# Reading a nanobody interface on an SMI1-KNR4 protein

The target was an SMI1-KNR4 cell-wall protein from an unclassified Fibrobacter, possibly just one domain of it.

Target sequence: MSKTISWKFSQPLTNANVLDDFEIDYCFKMESDFKEFIKNNNAAYPSPNAFDKPCKNLVFSNLLSFNKEDDESVYSVINLFVKNGKLTMLPFATDGFGNMICIKGKQILFWNHENGNAQIVADSLGTFLQMLHE

Starting nanobody: QVQLVESGGGLVQAGGSLRLSCAASGSISSILLNGWYRQAPGKQRDFLAVIFGGKLIFYADSVKGRFTISRDNAKNTAYLQMNSLKVEDTAVYYCAAIVNDEDLKWYWGQGTQVTVSS

Predicted structure:
């Protein structure tokens, strides 16, 4: 059974080109389902929002915004994920404590700001969202 | 290579304030992240505050509203303003930074002791 997630407090993308411009600027291809997900929910907060991988009682606080001028922007953190001029994974959400939820290809990773390590937590966005619980 | 040096620690009465500084020196193009952490004897290191790119800030719940992280880019220095200090805030306080280099290396200070007396 698929799980229903409520997404609140979205910040609409400032224009239709925001995500296409990001892909060009960072040479990073977004999967079509991820791109549509961001278009519909940019910067939004999910409910339910708990998940338990890589450890128990983690929180998906909110999506970061792809709008450059928003308070919690992808652009505030993106350079931590650029190595040798290439974006290695895309930080798209935060737990509200400075850790990031990232996407690389189809895989979802949890990046820990205390040590810089990233761990795979799901093989797809859809699978990851199904992990969210009360 | 980069060195981080904490200062501003010491002894303070409960309810008091201290301002910690974290000065970065060496070959620094830009700092991507500054963080403050602490470790009390026999306990694991606790996250306190982190600032990304000088503007995106997160706090641990235990210090939110009492502690403020900030940064002076001209001095390559991060600060932790600690107000309404409690005995349980007694710990060694560490700063950390990630600089914008090819390795994205994690740099840690040596720590500064903060002791809060009742």
């Amino acid at each position: 059974m698929s799980k229903t997630i409520s997404w609140k407090f979205s910040q609409p993308l400032t224009n239709a080109n925001v995500l296409d411009d990001f892909e060009i600027d960072y040479c990073f291809k977004m999967e079509s389902d991820f791109k549509e997900f961001i278009k519909n929910n940019n910067a939004a907060y999910p409910s339910p929002n708990a998940f338990d991988k890589p450890c128990k009682n983690l929180v998906f606080s909110n999506l970061l915004s792809f709008n450059k001028e928003d308070d919690e922007s992808v652009y505030s953190v993106i350079n931590l994920f650029v190595k040798n001029g290439k974006l290695t994974m895309l930080p798209f959400a935060t737990d509200g404590f400075g850790n990031m939820i990232c996407i690389k290809g189809k895989q979802i990773l949890f990046w820990n700001h205390e040590n810089g390590n990233a761990q795979i937590v799901a093989d797809s966005l859809g699978t990851f969202l199904q992990m969210l619980h009360e | 290579q980069v060195q981080l040096v904490e200062s501003g620690g010491g002894l303070v009465q409960a309810g008091g304030s201290l301002r910690l500084s974290c000065a970065a020196s060496g070959s620094i193009s830009s700092i991507l992240l500054n963080g403050w952490y602490r470790q009390a004897p026999g306990k694991q290191r606790d996250f306190l505050a982190v600032i990304f790119g000088g503007k995106l800030i997160f706090y641990a719940d235990s210090v939110k509203g009492r502690f403020t992280i900030s940064r002076d880019n001209a001095k390559n220095t991060a600060y932790l303003q600690m107000n309404s200090l409690k005995v349980e805030d007694t710990a060694v306080y560490y700063c950390a930074a990630i600089v914008n280099d090819e390795d994205l290396k994690w740099y840690w200070g040596q720590g500064t002791q903060v002791t809060v007396s009742s």

All structures were modeled, so every binding effect below is a prediction, not a measurement. Numbering runs sequentially along each chain rather than by an antibody scheme.

The nanobody sat on a largely hydrophobic patch. In CDR2, Phe52 lay against the target's Val77, Leu80, Gly98, Met100 and Trp111, Phe58 covered Thr94, Gly96, Phe97, Gly98 and Met100, and Leu56 met Glu72 and Ser76. Leu32 of CDR1 joined Ile98 and Leu104 of CDR3 around the target's helical Leu80. Framework Tyr37 hydrogen-bonded to the target's His113, with the binder's Phe47 and Trp106 alongside.

Each round was compared with the reference, the best design so far, initially this one.

## Round 1: F52Y

F52Y was predicted to be harmless but no real help, and was not kept. Tyrosine retained the CDR2 ring's contacts with the target's Val77, Leu80, Met100 and Trp111 and hydrogen-bonded to the Gly98 backbone. The cost of taking a hydroxyl out of water may have offset that bond.

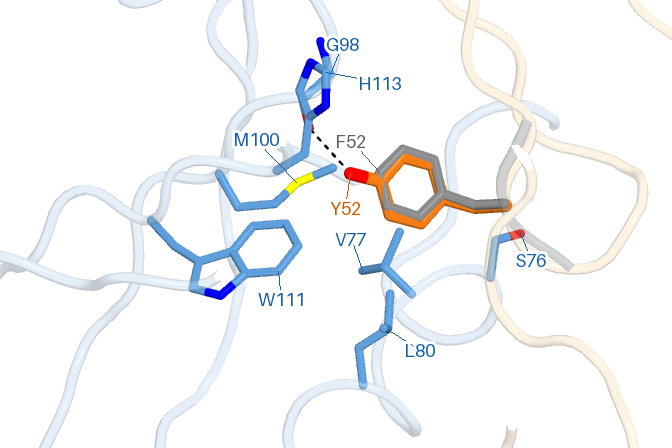
F52Y is shown with the old side chain in gray, the new one in orange and target residues, including Leu80, Gly98 and Trp111, in blue. Each close-up shows one of several predicted models, with close polar atoms joined by dashes; a bond that most other predictions lack is treated as absent in the text.

## Round 2: L104F

With L104F, predicted binding was weaker. In CDR3, leucine had rested against the target's Leu80 and Lys83, and phenylalanine reached Val82 as well. The broader contact did not pay, perhaps because a rigid ring fitted this spot awkwardly.

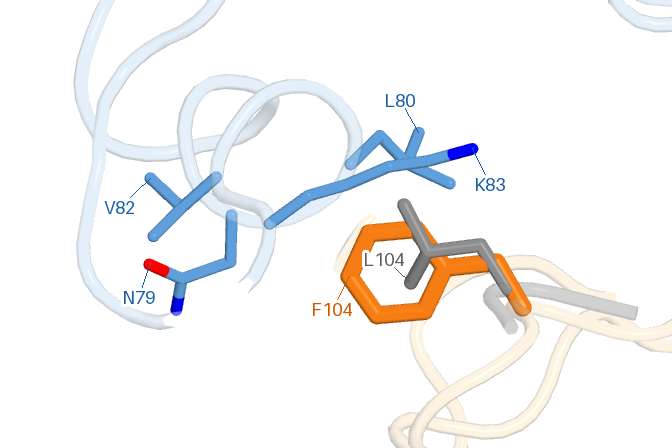
L104F is shown beside the target's Leu80, Val82 and Lys83.

## Round 3: L32G/F52A/G53I

The predicted effect of L32G/F52A/G53I was strongly negative, and the nanobody could not be placed reliably. It gave up Leu32, which had covered the target's Asn79 and Leu80, and the Phe52 ring, while adding bulk near the target's Ser76. Lost hydrophobic surface was a plausible cause, though the substitutions could not be judged separately.

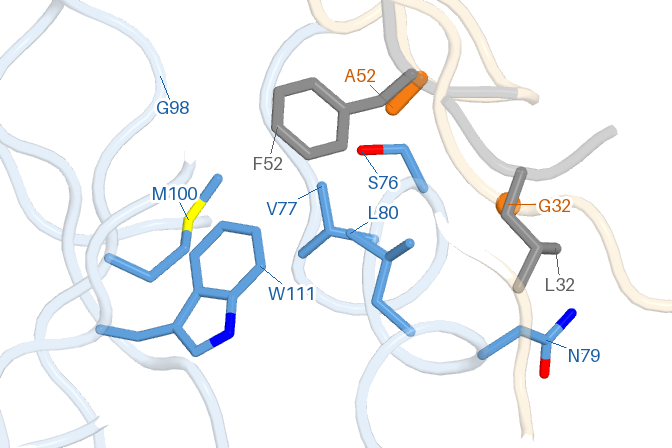
F52A and L32G are shown with the target's Val77, Asn79, Leu80 and Trp111.

## Round 4: I98L

I98L was predicted to weaken binding greatly. The CDR3 residue kept its contact with the target's Leu80 and added Trp111, but the binder's Tyr37 lost its packing against His113, and its Leu104 left Lys83. Moving the side-chain branch one carbon outward may have disturbed how the neighboring residues sat.

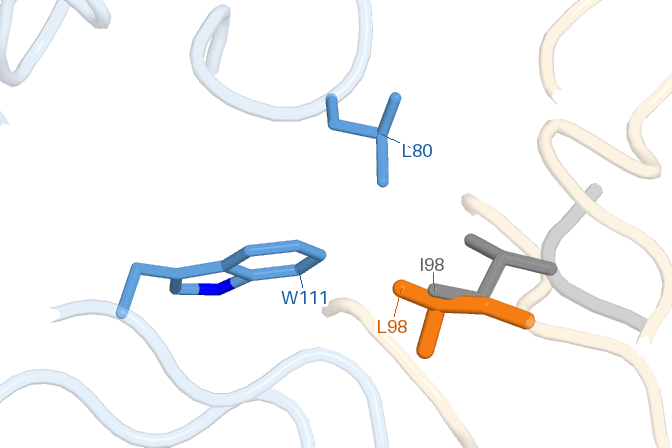
I98L is shown against the target's Leu80 and Trp111.

## Round 5: L33H/F52V/I98L

Predicted binding was far weaker for L33H/F52V/I98L, whose position on the target was uncertain. A polar histidine replaced CDR1's Leu33, which had grazed the target's Leu80, Trp111 and His113, and valine removed the ring at 52. Because I98L was damaging alone, this said little about the other two.

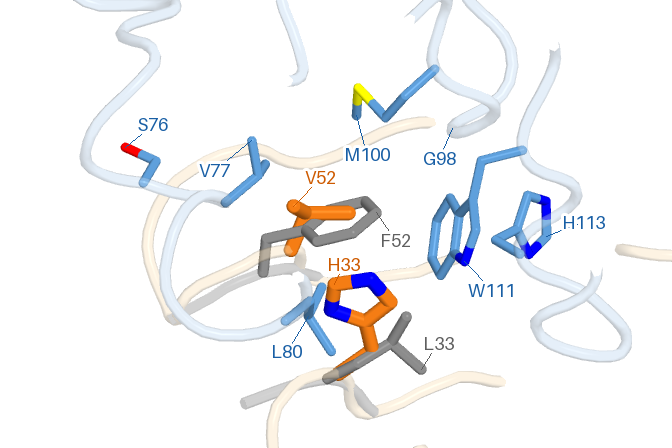
F52V and L33H are overlaid on the earlier design's pose, near the target's Leu80, Trp111 and His113.

## Round 6: G53L

G53L was predicted to be harmful. Gly53 in CDR2 had only brushed the target's Ser76, and leucine added just a glancing contact with Asn79. These polar neighbors offered a hydrophobic side chain little, and the loop may have relied on glycine's backbone freedom.

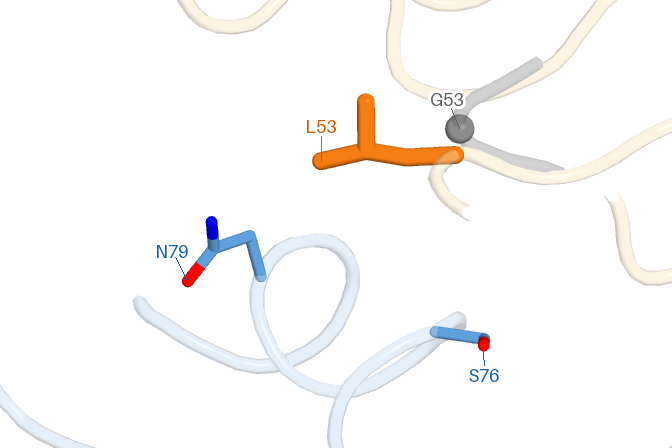
G53L is shown near the target's Ser76 and Asn79.

## Round 7: L33I/L56I/F58D

L33I/L56I/F58D had a large negative predicted effect and gave no dependable binding orientation. Aspartate replaced the ring covering the target's Gly96–Gly98 loop and Met100, a poor setting for a charge. The altered branching at binder positions 33 and 56 could also have contributed.

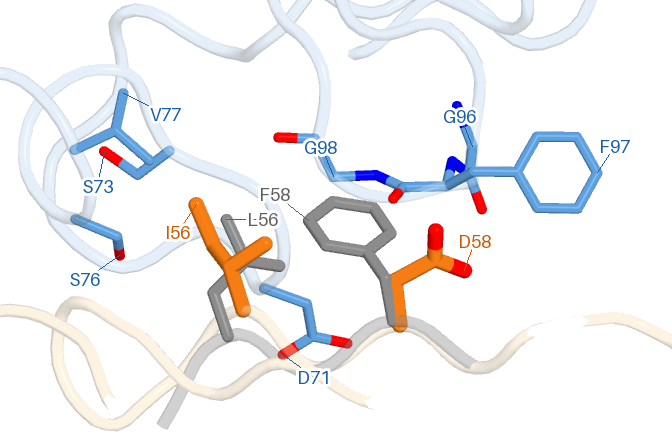
F58D and L56I are overlaid on the earlier design's pose, with the target's Ser76, Gly96, Phe97 and Gly98.

## Round 8: L56P

L56P was predicted to be very harmful, leaving the binding mode unresolved. Leu56 had lain against the target's Glu72 and Ser76. Proline is shorter, restricts the backbone and lacks an amide hydrogen, so it may have distorted CDR2.

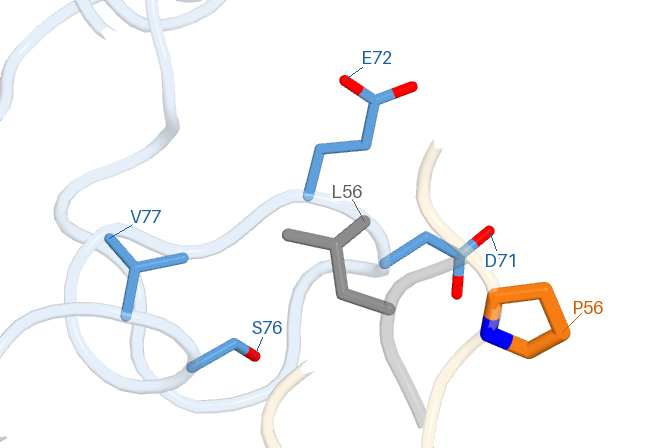
L56P is overlaid on the earlier design's pose, beside the target's Glu72 and Ser76.

## Round 9: L56I

L56I also made predicted binding much weaker. Isoleucine still met the target's Glu72 and Ser76, so the contacts did not explain the loss. Like proline, it constrains the backbone more than leucine does, which suggested that loop shape mattered here. This substitution alone might have accounted for round 7.

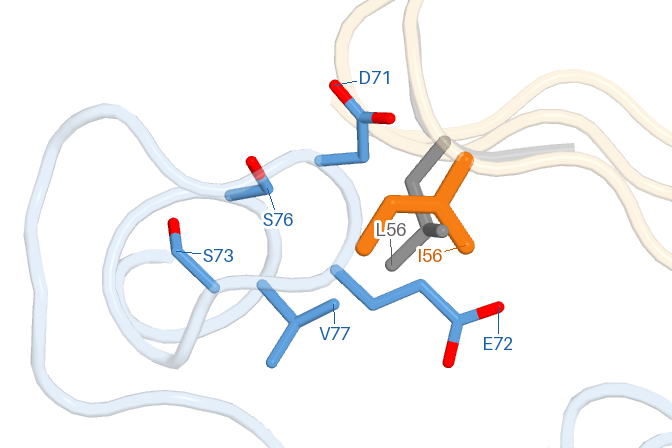
L56I is shown with the target's Glu72, Ser73 and Ser76.

## Round 10: Y59T

For Y59T, the predicted effect was negative. Tyr59 in CDR2 had skimmed the target's Gly96 and Phe97, whereas threonine skimmed only Phe97. Elsewhere, the binder's Arg45 gained a salt bridge to the target's Glu114, and its Leu104 lost Lys83. The tyrosine may have served mainly to support the nanobody's own structure.

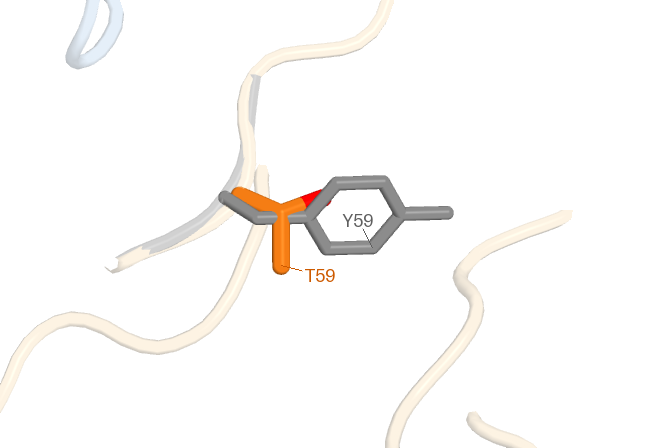
Y59T is shown with no target residue close enough to be drawn.

## Round 11: L33F/G53W/F58H

L33F/G53W/F58H was predicted to weaken binding severely, and no trustworthy complex emerged. Large rings entered two positions that had made only faint target contact, while Phe58 became smaller and more polar. Crowding, poorer coverage of the target's Phe97 loop, or both could have been responsible.

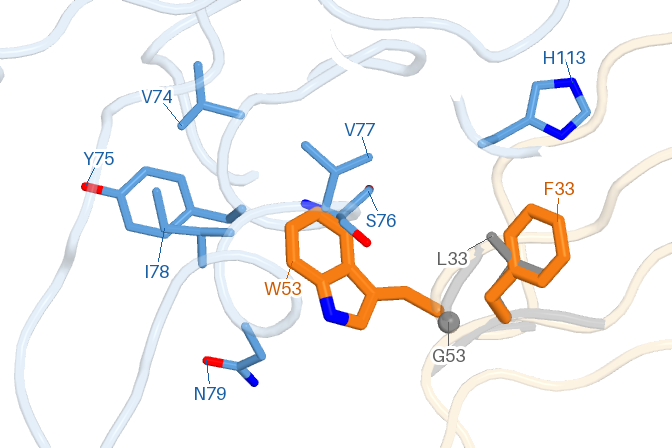
G53W and L33F are overlaid on the earlier design's pose, near the target's Ser76, Asn79 and His113.

## Round 12: L104I

L104I was predicted to strengthen binding and became the reference. Unlike leucine, which had leaned on the target's Leu80 and Lys83, isoleucine only grazed Asn79 and Leu80. The binder's Trp106, however, traded packing against His113 for Trp111 and Gly116, and its Arg45 formed a salt bridge with Glu114.

The compact, branched side chain perhaps let CDR3 settle better, where phenylalanine had not. The salt bridge was unlikely to be the whole explanation, since it had also appeared with Y59T.

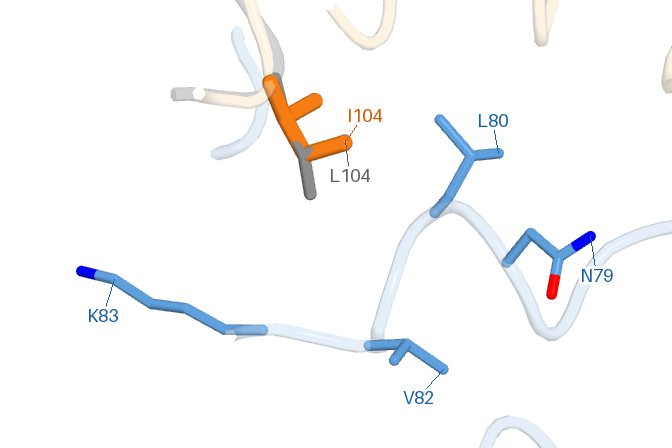
L104I is shown with the target's Asn79, Leu80, Val82 and Lys83.

## Round 13: F52V/L56N/Y59L

Against the new reference, F52V/L56N/Y59L gave far weaker predicted binding and could not be positioned with any certainty. It removed the ring facing the target's Val77 and Met100, made the residue beside Glu72 and Ser76 polar, and replaced Tyr59. Any of these CDR2 changes could have done the damage.

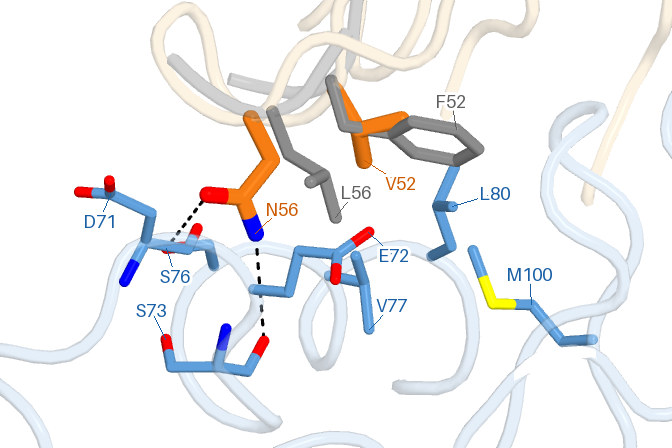
F52V and L56N are shown with the target's Glu72, Ser76, Val77 and Met100.

## Round 14: F52Q/F58L/I104H

F52Q/F58L/I104H was predicted to be highly harmful, with no well-defined placement. Both CDR2 phenylalanines were lost, and polar side chains took two positions near the target's Leu80. That chemistry seemed ill suited to a hydrophobic patch, although no single substitution could be blamed.

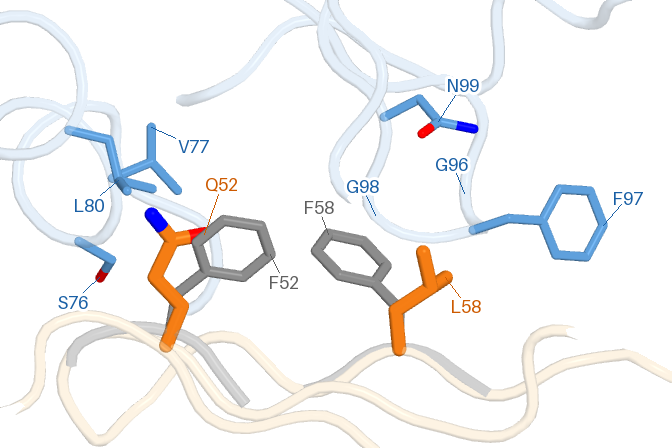
F52Q and F58L are overlaid on the earlier design's pose, with the target's Val77, Leu80, Phe97 and Gly98.

## Round 15: S30E

S30E left predicted binding essentially unchanged and was not carried forward. Ser30 in CDR1 had made no consistent target contact, and glutamate just reached the target's Asn79. At this edge, the charge probably stayed in water.

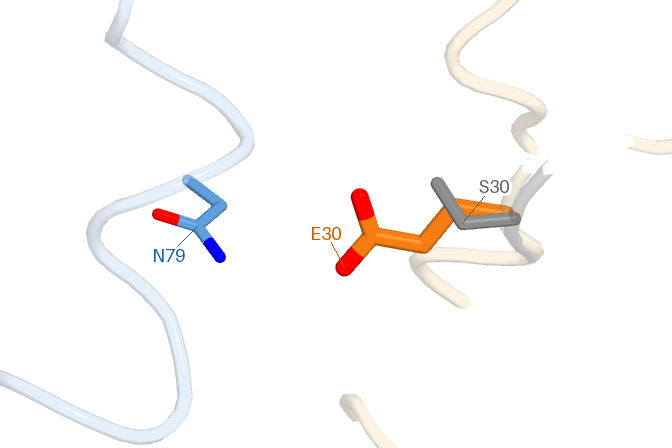
S30E is shown near the target's Asn79.

## Round 16: L33M/F52Y/V99I

L33M/F52Y/V99I was predicted to be helpful and became the reference. Met33 brushed the target's His113 as leucine had, and position 99 in CDR3 still had no lasting target contact. Tyr52 kept the ring's packing and again hydrogen-bonded to the Gly98 backbone. The binder's Ile104 now rested against Leu80, and its Arg45 and Trp108 against Glu114.

F52Y alone had been neutral in the starting design, so the gain could not be assigned to it. The substitutions may have worked together, or with Ile104, to adjust the fit.

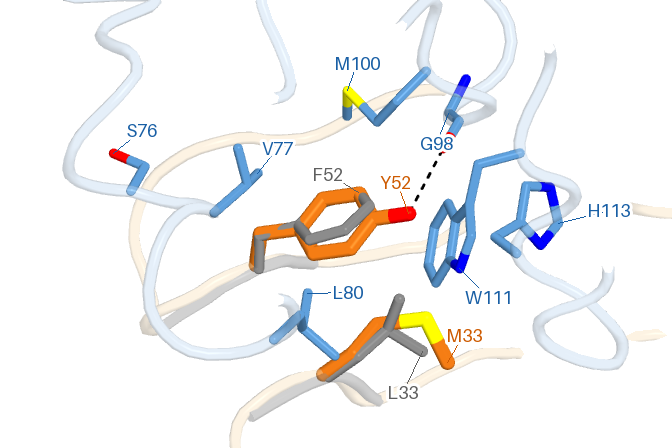
F52Y and L33M are shown with the target's Leu80, Gly98, Met100, Trp111 and His113.

## The final design

The best design overall carried L33M/F52Y/V99I/L104I. Its modeled interface was well defined, and its predicted binding was far stronger than at the start.

Final nanobody: QVQLVESGGGLVQAGGSLRLSCAASGSISSILMNGWYRQAPGKQRDFLAVIYGGKLIFYADSVKGRFTISRDNAKNTAYLQMNSLKVEDTAVYYCAAIINDEDIKWYWGQGTQVTVSS

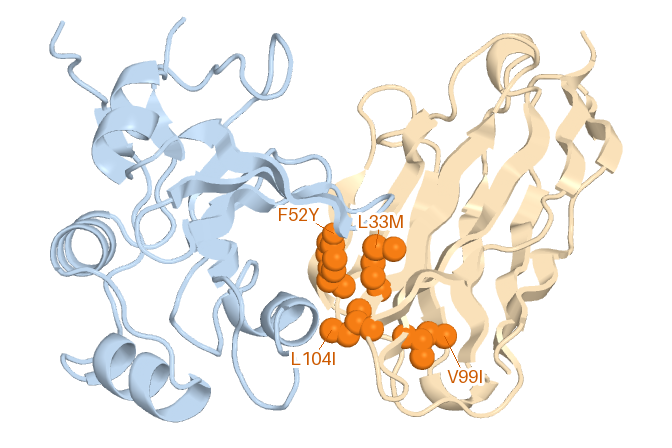
The final complex is shown with the target in pale blue, the binder in pale orange and side chains that differ from the start as orange spheres.

## What this target wants

The predictions favored an aromatic center: tyrosine or phenylalanine at binder position 52, facing the target's Val77, Leu80, Met100 and Trp111, and phenylalanine at 58, over the Phe97 loop. Every variant lacking either ring fared badly, though always with other substitutions present.

Around that center, they favored aliphatic side chains of particular shapes: isoleucine at 98 and 104, alongside Leu32, against the target's Leu80, and leucine at 56 against Glu72 and Ser76. The target's His113–Glu114 loop took polar partners, with hydrogen bonds from the binder's Tyr37 and Trp106 and a salt bridge from Arg45, though these positions were never varied.

The predictions argued against proline or isoleucine at 56, leucine at 98, phenylalanine at 104, and replacing Gly53 with leucine or Tyr59 with threonine. Extra contacts alone were a poor guide, and even swaps between leucine and isoleucine changed predicted binding in either direction.